The binder covers a surface of the Caenorhabditis briggsae protein Mediator of RNA polymerase II transcription subunit 20 (mdt-20) where the C-terminal helix, rich in basic residues at its end, lies beside several strands and loops.

The target sequence is: MGVSWVFEAEQTAKSVERILEGIGAELMGQFQVDVIPYNPATPSTDYATNIVMHHSKCPQSTFSICPKTDFRVSPKAVCDRGFDLILGKLAGGLVIDNAGKIEINGNEYNIHSDWTVRVGTATQGTTVKGVVVEVEYDPTVIIVQCREMMAEFIKQVFNKYHETQPEIFKITEKPERYSTLDTMWQYLQIAAKLRKKT

The starting design is an antibody Fv: VH: EVQLVQSGAEVKKPGATVKISCKVSGYTFTDYYMNWVQQAPGKGLEWMGWINPSGGETDVAEKFQGRVTITADTSTDTAYMELSSLRSEDTAVYYCARDLYYWGDYFDYWGQGTTVTVSS VL: DIQMTQSPSSLSASVGDRVTITCKASQSISSYVDWYQQKPGKAPKLLIYAASSLQSGVPSRFSGSGSGTDFTFTISSLQPEDIATYYCQQSYSTPYTFGGGTKVEIK

Co-folded model of the target and the binder:
């Protein structure tokens, strides 16, 4: 996976997809992201809410983040899918918050081989919470090599959303390799915001 | 020990501005959101807004839009709430309270409260 | 905005009594209800979060239940130190809103 810029779109998923089709994007298939909160079964100062996440482009991975205000200080891990089985068998450890779960389902597009754009509808239960767009630049994992080009791509395609870069792009004390956890953090931030919408 | 220590009581005239501080200790200030809550005399609690101290993003309840400014100073680990164009109905105790935001939206620690009295 | 209707507004009970306070939300809020205790002249203190989870250091006589729109807070055996006003709060969506409060007194 390359570097991703994830944002909430104000338009419908169909409207966003029409924009992509209008510029010649090729439909590549479906994608899914889920954001699943787990709470400690026993209250304590040593336990915190765990957000367990999956992205269909990483079918062998389970992502776990205990979010704080900033990605850098949030405890996090990438696990194999065996972690999901362990979660299902833990009695008294962590309890799933099914009502708080956000699922993002939609379609994946390719543009000029270098760009992947994912357009999904976010739901909580049966309630639609919003539209999420992920723009991925496939050729690099170095943020500084592509962030201005990604902003220009978003501006040219959508004519908005380019003015505010993801928080993760602003963490720049030295060049860092972008990882899938950086993408999952962006999804987590958007899901938290969307959950709180009426 | 987590502590949120607020500035002292204030007496103001209508039309004035008050700025209340909330200094934290015992935890990393930028790890949690800071909220502000109003409690008028003999009344319940009313949420005013929050700030993410890590980047300065805020959200303010519609009732207070245009009159409330919430800020944070990470060099002093202090959050601020400024309420302008004061009215007599703004006479209240004001609390700061922290939360995690990410499915942890409960207020686990509160400041001691700051009494603001608005009288002519 | 989500309205939280809390009842009763006040109650008086004897030490050892079971006390029950209810909150009703104006729409479904799943389990995003928290309960606070406020003693006179003091800041609120979190007792229960996520409808039923007991905060660290809070006595086990306090409990919460409910999901959707109807929520219950219970003190299984009222103690003298439990004299306070109790508030529910929804944390489902902003603006976060509180119930009107329940003043609990000892007979």
């Amino acid at each position: 996976m390359g570097v991703s810029w994830v944002f909430e779109a104000e338009q419908t998923a169909k409207s966003v997809e029409r924009i992509l089709e209008g510029i010649g994007a090729e439909l590549m298939g479906q994608f899914q992201v889920d954001v699943i909160p787990y709470n400690p079964a026993t209250p304590s100062t040593d336990y915190a809410t765990n957000i367990v996440m999956h992205h269909s482009k990483c079918p062998q991975s389970t992502f776990s983040i205990c979010p704080k205000t900033d990605f850098r200080v949030s405890p996090k891990a990438v696990c194999d899918r065996g972690f999901d089985l362990i979660l299902g068998k833990l009695a008294g450890g962590l309890v799933i918050d099914n009502a708080g779960k956000i699922e993002i389902n939609g379609n994946e597009y390719n543009i000029h081989s270098d760009w992947t754009v994912r357009v999904g509808t976010a739901t909580q239960g049966t309630t639609v919470k919003g539209v999420v767009v992920e723009v991925e630049y496939d050729p690099t994992v170095i943020i500084v090599q592509c962030r201005e080009m990604m902003a220009e791509f978003i501006k040219q395609v959508f004519n908005k959303y380019h003015e505010t870069q993801p928080e993760i792009f602003k963490i720049t004390e030295k060049p860092e390799r972008y990882s899938t956890l950086d993408t999952m953090w962006q999804y987590l931030q958007i899901a938290a915001k969307l959950r709180k919408k009426t | 020990e987590v502590q949120l220590v607020q500035s002292g009581a204030e007496v103001k005239k209508p039309g004035a501005t008050v700025k209340i501080s909330c200094k934290v200790s015992g935890y990393t200030f930028t790890d949690y959101y800071m909220n502000w809550v109003q409690q008028a005399p003999g009344k319940g609690l009313e949420w005013m807004g929050w700030i993410n101290p890590s980047g300065g993003e805020t959200d303010v309840a519609e009732k207070f839009q245009g009159r409330v400014t919430i800020t944070a100073d990470t060099s002093t680990d202090t959050a601020y709430m400024e309420l302008s164009s004061l009215r007599s109905e703004d006479t209240a105790v004001y609390y700061c309270a922290r939360d995690l935001y990410y499915w942890g939206d409960y207020f686990d620690y509160w400041g001691q409260g700051t009494t603001v009295t608005v009288s002519s | 905005d989500i309205q939280m209707t809390q009842s009763p507004s006040s109650l008086s009970a004897s030490v050892g009594d079971r006390v029950t306070i209810t909150c009703k939300a104006s729409q479904s809020i799943s389990s995003y209800v928290d309960w606070y205790q406020q003693k006179p002249g003091k800041a609120p203190k979190l007792l229960i979060y996520a409808a039923s989870s007991l905060q660290s250091g809070v006595p086990s006589r306090f409990s919460g239940s409910g999901s959707g729109t109807d929520f219950t807070f219970t003190i299984s055996s009222l103690q003298p130190e439990d004299i306070a006003t109790y508030y529910c709060q929804q944390s489902y969506s902003t603006p976060y809103t509180f119930g009107g409060g329940t003043k609990v007194e000892i007979k």

Residues are numbered sequentially along each chain, and binder residues are labelled heavy or light. All structures and outcomes here are computed predictions, not measurements. Each trial modifies the best design so far, called the template.

Trial 1 combines heavy Asp31Tyr with light Ser93Asp. Heavy Asp31 forms a salt bridge with target Lys68, and light Ser93 rests against target Lys196. With both substitutions in place, the target is predicted to be engaged less well than by the template. The binder shifts, the tyrosine lies against Lys68 without pairing its charge, and the new aspartate finds no steady partner. The lost salt bridge and reduced contact with Lys196 may both contribute.

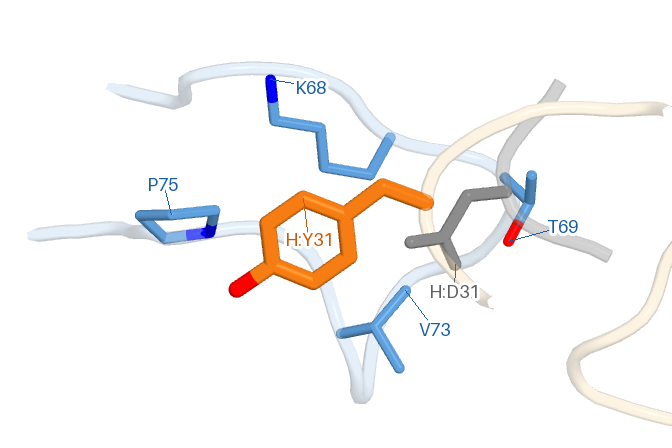
Heavy Asp31Tyr is shown near target Lys68, Thr69 and Val73, with the old side chain gray, the new one orange and target residues blue. Dashes in these pictures mark polar contacts in a single prediction; the discussion ignores those that don't recur across predictions.

Trial 2 makes heavy Ile51Val/Asp105Glu and light Ser93Asp. Heavy Ile51 has no stable target contact, heavy Asp105 pairs with target Arg195 and Lys196, and light Ser93 touches that same lysine. The mutant is expected to bind far less avidly than the template. No reliable bound arrangement emerges. The longer glutamate may fit the two basic residues poorly, but its effect cannot be separated from the others.

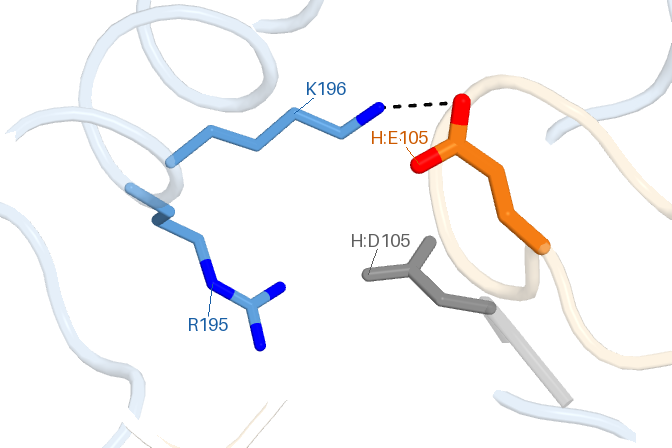
Heavy Asp105Glu is shown with target Arg195 and Lys196.

Trial 3 pairs heavy Gly104Ser, at a position without steady contact, with light Ser93Asp, beside target Lys196. The binder bearing them is predicted to underperform the template. Heavy Ser104 gains a hydrogen bond to target Thr49, but light Asp93 only grazes Lys196. The salt bridge to target Lys68 and hydrogen bonds to target Asp97 and Lys196 disappear, probably outweighing the gains.

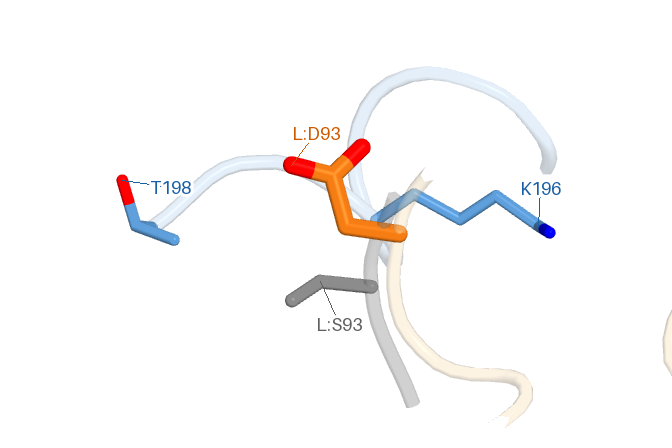
Light Ser93Asp is shown with target Lys196 and Thr198.

Trial 4 introduces heavy Gly55Asp/Tyr101Pro/Gly104Ser. Neither glycine has a steady partner, while the tyrosine lies against target Ala192 and Lys196 and hydrogen-bonds to the latter through its backbone. With these substitutions, modelled engagement improves, and this design becomes the template. The binder shifts: heavy Asp55 pairs with target Lys193, heavy Tyr33 and Trp50 settle against Lys196, and heavy Asp31 leaves target Lys68 for Thr69. The proline makes no steady contact, and the serine merely brushes target Arg195. The new charge pair and packing plausibly explain the gain, though no single substitution can be credited.

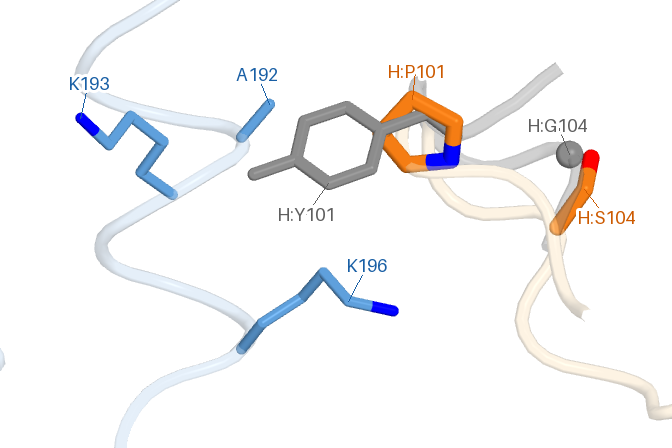
Heavy Tyr101Pro/Gly104Ser is shown with target Ala192, Lys193 and Lys196.

Trial 5 tests heavy Trp50Asp. The tryptophan packs against target Lys196 and hydrogen-bonds to its backbone. The mutant is expected to bind less avidly than the template. The aspartate holds no target residue, the binder moves, and heavy Asp55 loses target Lys193. A short carboxylate apparently cannot replace the broad indole ring and its hydrogen-bond donor, even near a lysine.

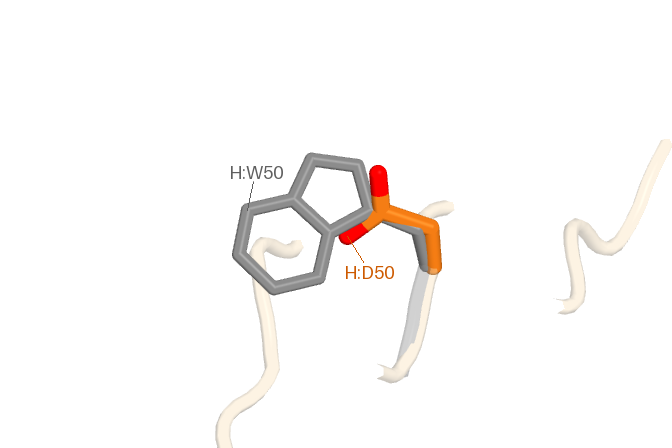
Heavy Trp50Asp is shown with the old binder laid onto the new pose and no target residue near enough to draw.

Trial 6 makes light Ser93Asp alone, at a serine that now lacks steady target contact. The binder bearing it is predicted to perform much like the template, which is retained. The aspartate also lacks a partner, which may explain the indifference, although two hydrogen bonds to target Thr198 are lost elsewhere.

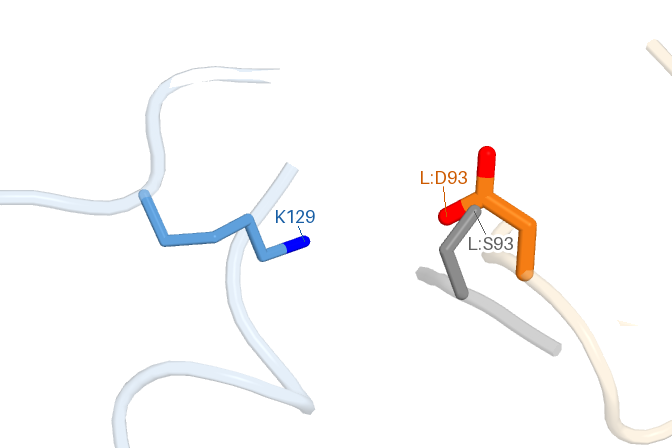
Light Ser93Asp is shown with target Lys129.

Trial 7 makes heavy Ser54Arg/Pro101Tyr, replacing two residues without stable target contacts. With this pair in place, predicted engagement is slightly poorer than the template's. The arginine hydrogen-bonds to target Gln189, but the restored tyrosine only skims target Ala192 and Lys196. Heavy Glu57 also approaches target Glu8, a possible source of mild repulsion.

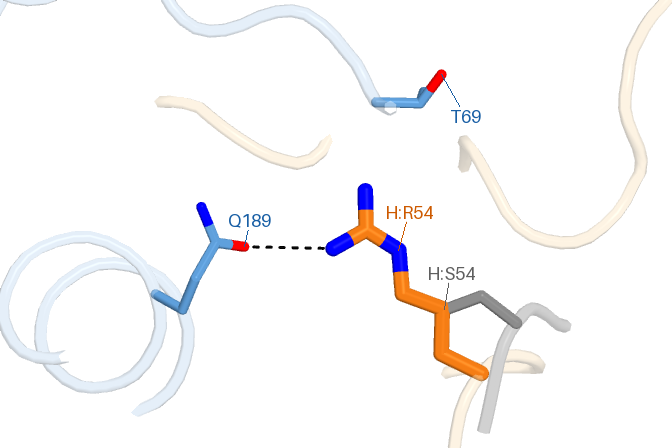
Heavy Ser54Arg is shown with target Thr69 and Gln189.

Trial 8 tests heavy Asn52Asp, at an asparagine with no steady partner in the template. The mutant is expected to bind more avidly and becomes the template. The aspartate packs against target Lys193 and forms a salt bridge with it. Because the side chain changes little in size, charge is the likely cause. Heavy Glu57 nears target Glu8 here too, so that approach does not preclude a gain.

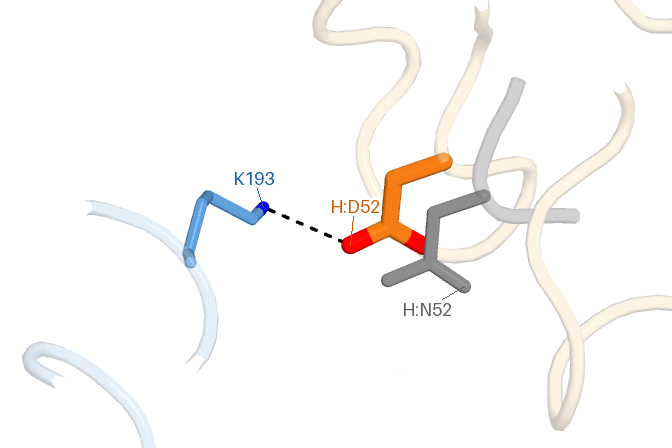
Heavy Asn52Asp is shown with target Lys193.

Trial 9 makes heavy Val60Tyr, at a framework position without steady target contact. The binder bearing it is predicted to perform about as well as the template, and the substitution is set aside. The tyrosine likewise finds no partner, presumably leaving the interface undisturbed.

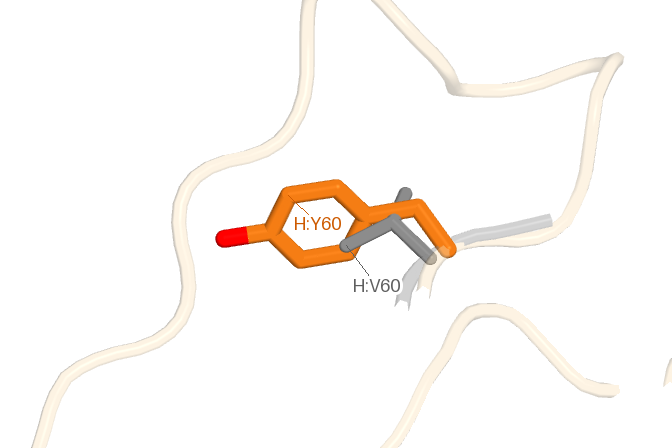
Heavy Val60Tyr is shown with no target residue near enough to draw.

Trial 10 introduces heavy Leu100Arg, where the leucine just brushes target Lys196. With arginine in place, modelled engagement is about the same, and the template stands. The arginine grazes target Tyr47 and Lys196, while heavy Tyr106 and light Tyr49 come to rest on Tyr47. These added contacts bring no evident benefit.

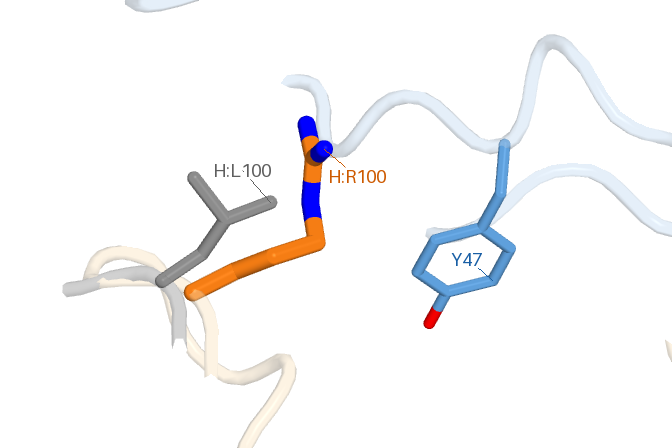
Heavy Leu100Arg is shown with target Tyr47.

Trial 11 joins heavy Ser54Arg/Tyr106Trp to light Ser93Asp. None of the old residues has a steady target contact. The mutant is expected to bind slightly more avidly and becomes the template. Heavy Trp106 packs against target Tyr47, light Asp93 forms a salt bridge with target Lys129, and heavy Arg54 lightly touches target Thr69 and Glu167. The larger ring and the charge pair may both help, although light Ser93Asp alone brought no gain on an earlier template.

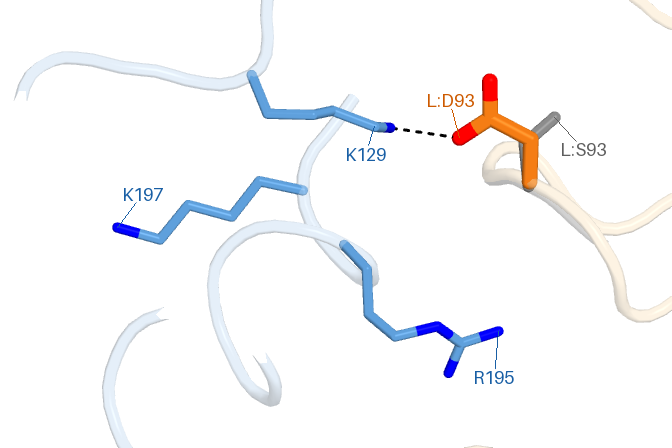
Light Ser93Asp is shown with target Lys129, Arg195 and Lys197.

Trial 12 combines heavy Ile51Val/Val60Tyr/Leu100Arg, all at positions now without stable contacts. The binder bearing them is predicted to perform like the template, which is kept. Of the new residues, only the arginine reaches the target, skimming Tyr47 and Lys196, so these changes seem too peripheral to matter much.

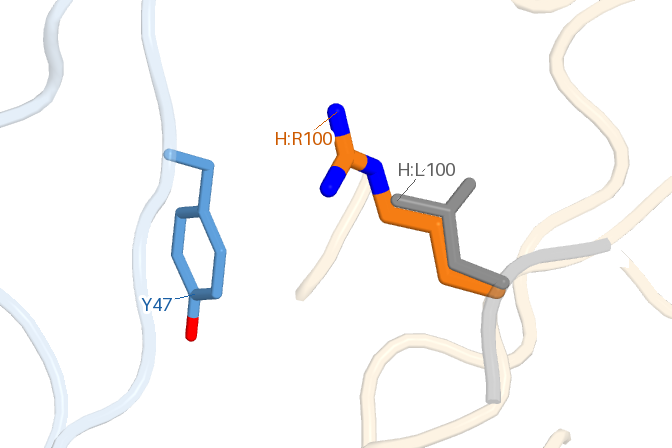
Heavy Leu100Arg is shown beside target Tyr47.

Trial 13 makes heavy Ile51Val/Pro101Phe/Trp106Tyr. Among the old residues, only the tryptophan has a steady partner, target Tyr47. With these substitutions, the target is predicted to be engaged slightly less well than by the template. None of the replacements holds a contact, and heavy Arg54 approaches the like charge of target Lys193. Lost aromatic packing and added repulsion are both plausible causes.

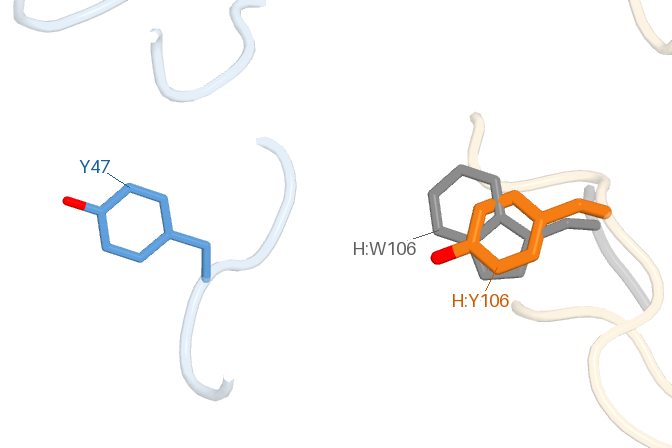
Heavy Trp106Tyr is shown with target Tyr47.

Trial 14 combines heavy Trp103Asp with light Ser91His/Thr94Tyr. Heavy Trp103 sits among target Val35, Pro37, Ile51, Gly100, Leu188, Ala191, Ala192 and Arg195, hydrogen-bonding to the Gly100 backbone. Light Ser91 grazes Arg195, and light Thr94 hydrogen-bonds to the backbone of target Lys196, Lys197 and Thr198. The mutant is expected to bind far less avidly than the template, and it cannot be placed on the target with confidence. A charge in the largely nonpolar pocket is a likely cause, though the bulkier light chain residues may also interfere.

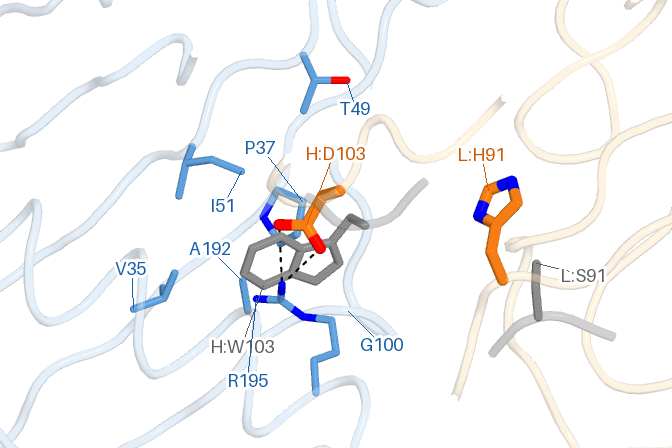
Heavy Trp103Asp and light Ser91His are shown with target Val35, Pro37, Ile51, Gly100, Ala192 and Arg195.

The best design overall comes from trial 11 and carries heavy Asn52Asp/Ser54Arg/Gly55Asp/Tyr101Pro/Gly104Ser/Tyr106Trp and light Ser93Asp. It is predicted to be far better than the start, with a confidently modelled interface.

Its sequence is: VH: EVQLVQSGAEVKKPGATVKISCKVSGYTFTDYYMNWVQQAPGKGLEWMGWIDPRDGETDVAEKFQGRVTITADTSTDTAYMELSSLRSEDTAVYYCARDLPYWSDWFDYWGQGTTVTVSS VL: DIQMTQSPSSLSASVGDRVTITCKASQSISSYVDWYQQKPGKAPKLLIYAASSLQSGVPSRFSGSGSGTDFTFTISSLQPEDIATYYCQQSYDTPYTFGGGTKVEIK

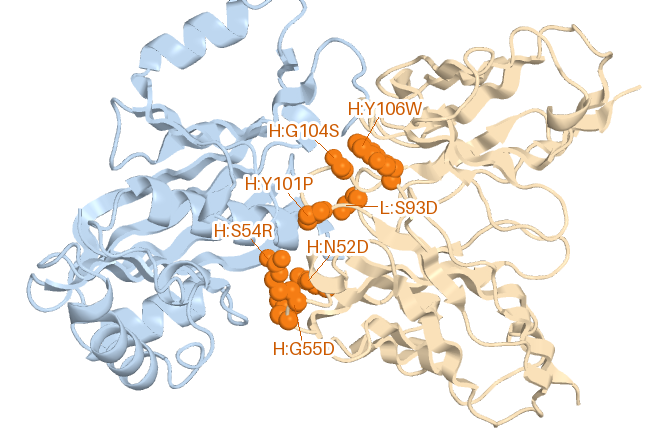
The final complex is shown with the target pale blue, the binder pale orange and side chains that differ from the start as orange spheres.

Against this target, the predictions favor aromatic packing surrounded by well-placed acids. Heavy Trp103 fills the nonpolar pocket beside the C-terminal helix, with heavy Tyr102 alongside. Heavy Trp50 and Tyr33 lie against target Lys196, and heavy Trp106 reaches target Tyr47. Heavy Asp52, Asp55 and Glu57 gather around target Lys193, heavy Asp99 and Asp105 pair with target Lys196, and heavy Asp105 also meets target Arg195. Light Asp93 pairs with target Lys129, while the small polar side chains of light Thr94 and heavy Asp59 hydrogen-bond to the target's tail.

The clearest single lessons are to put an aspartate at heavy 52 and keep the tryptophan at heavy 50. The predictions disfavor trading an interface tryptophan for an acid merely because the target surface is basic. On the weaker evidence of combined substitutions, they also discourage lengthening heavy Asp105 or enlarging light Ser91 and Thr94.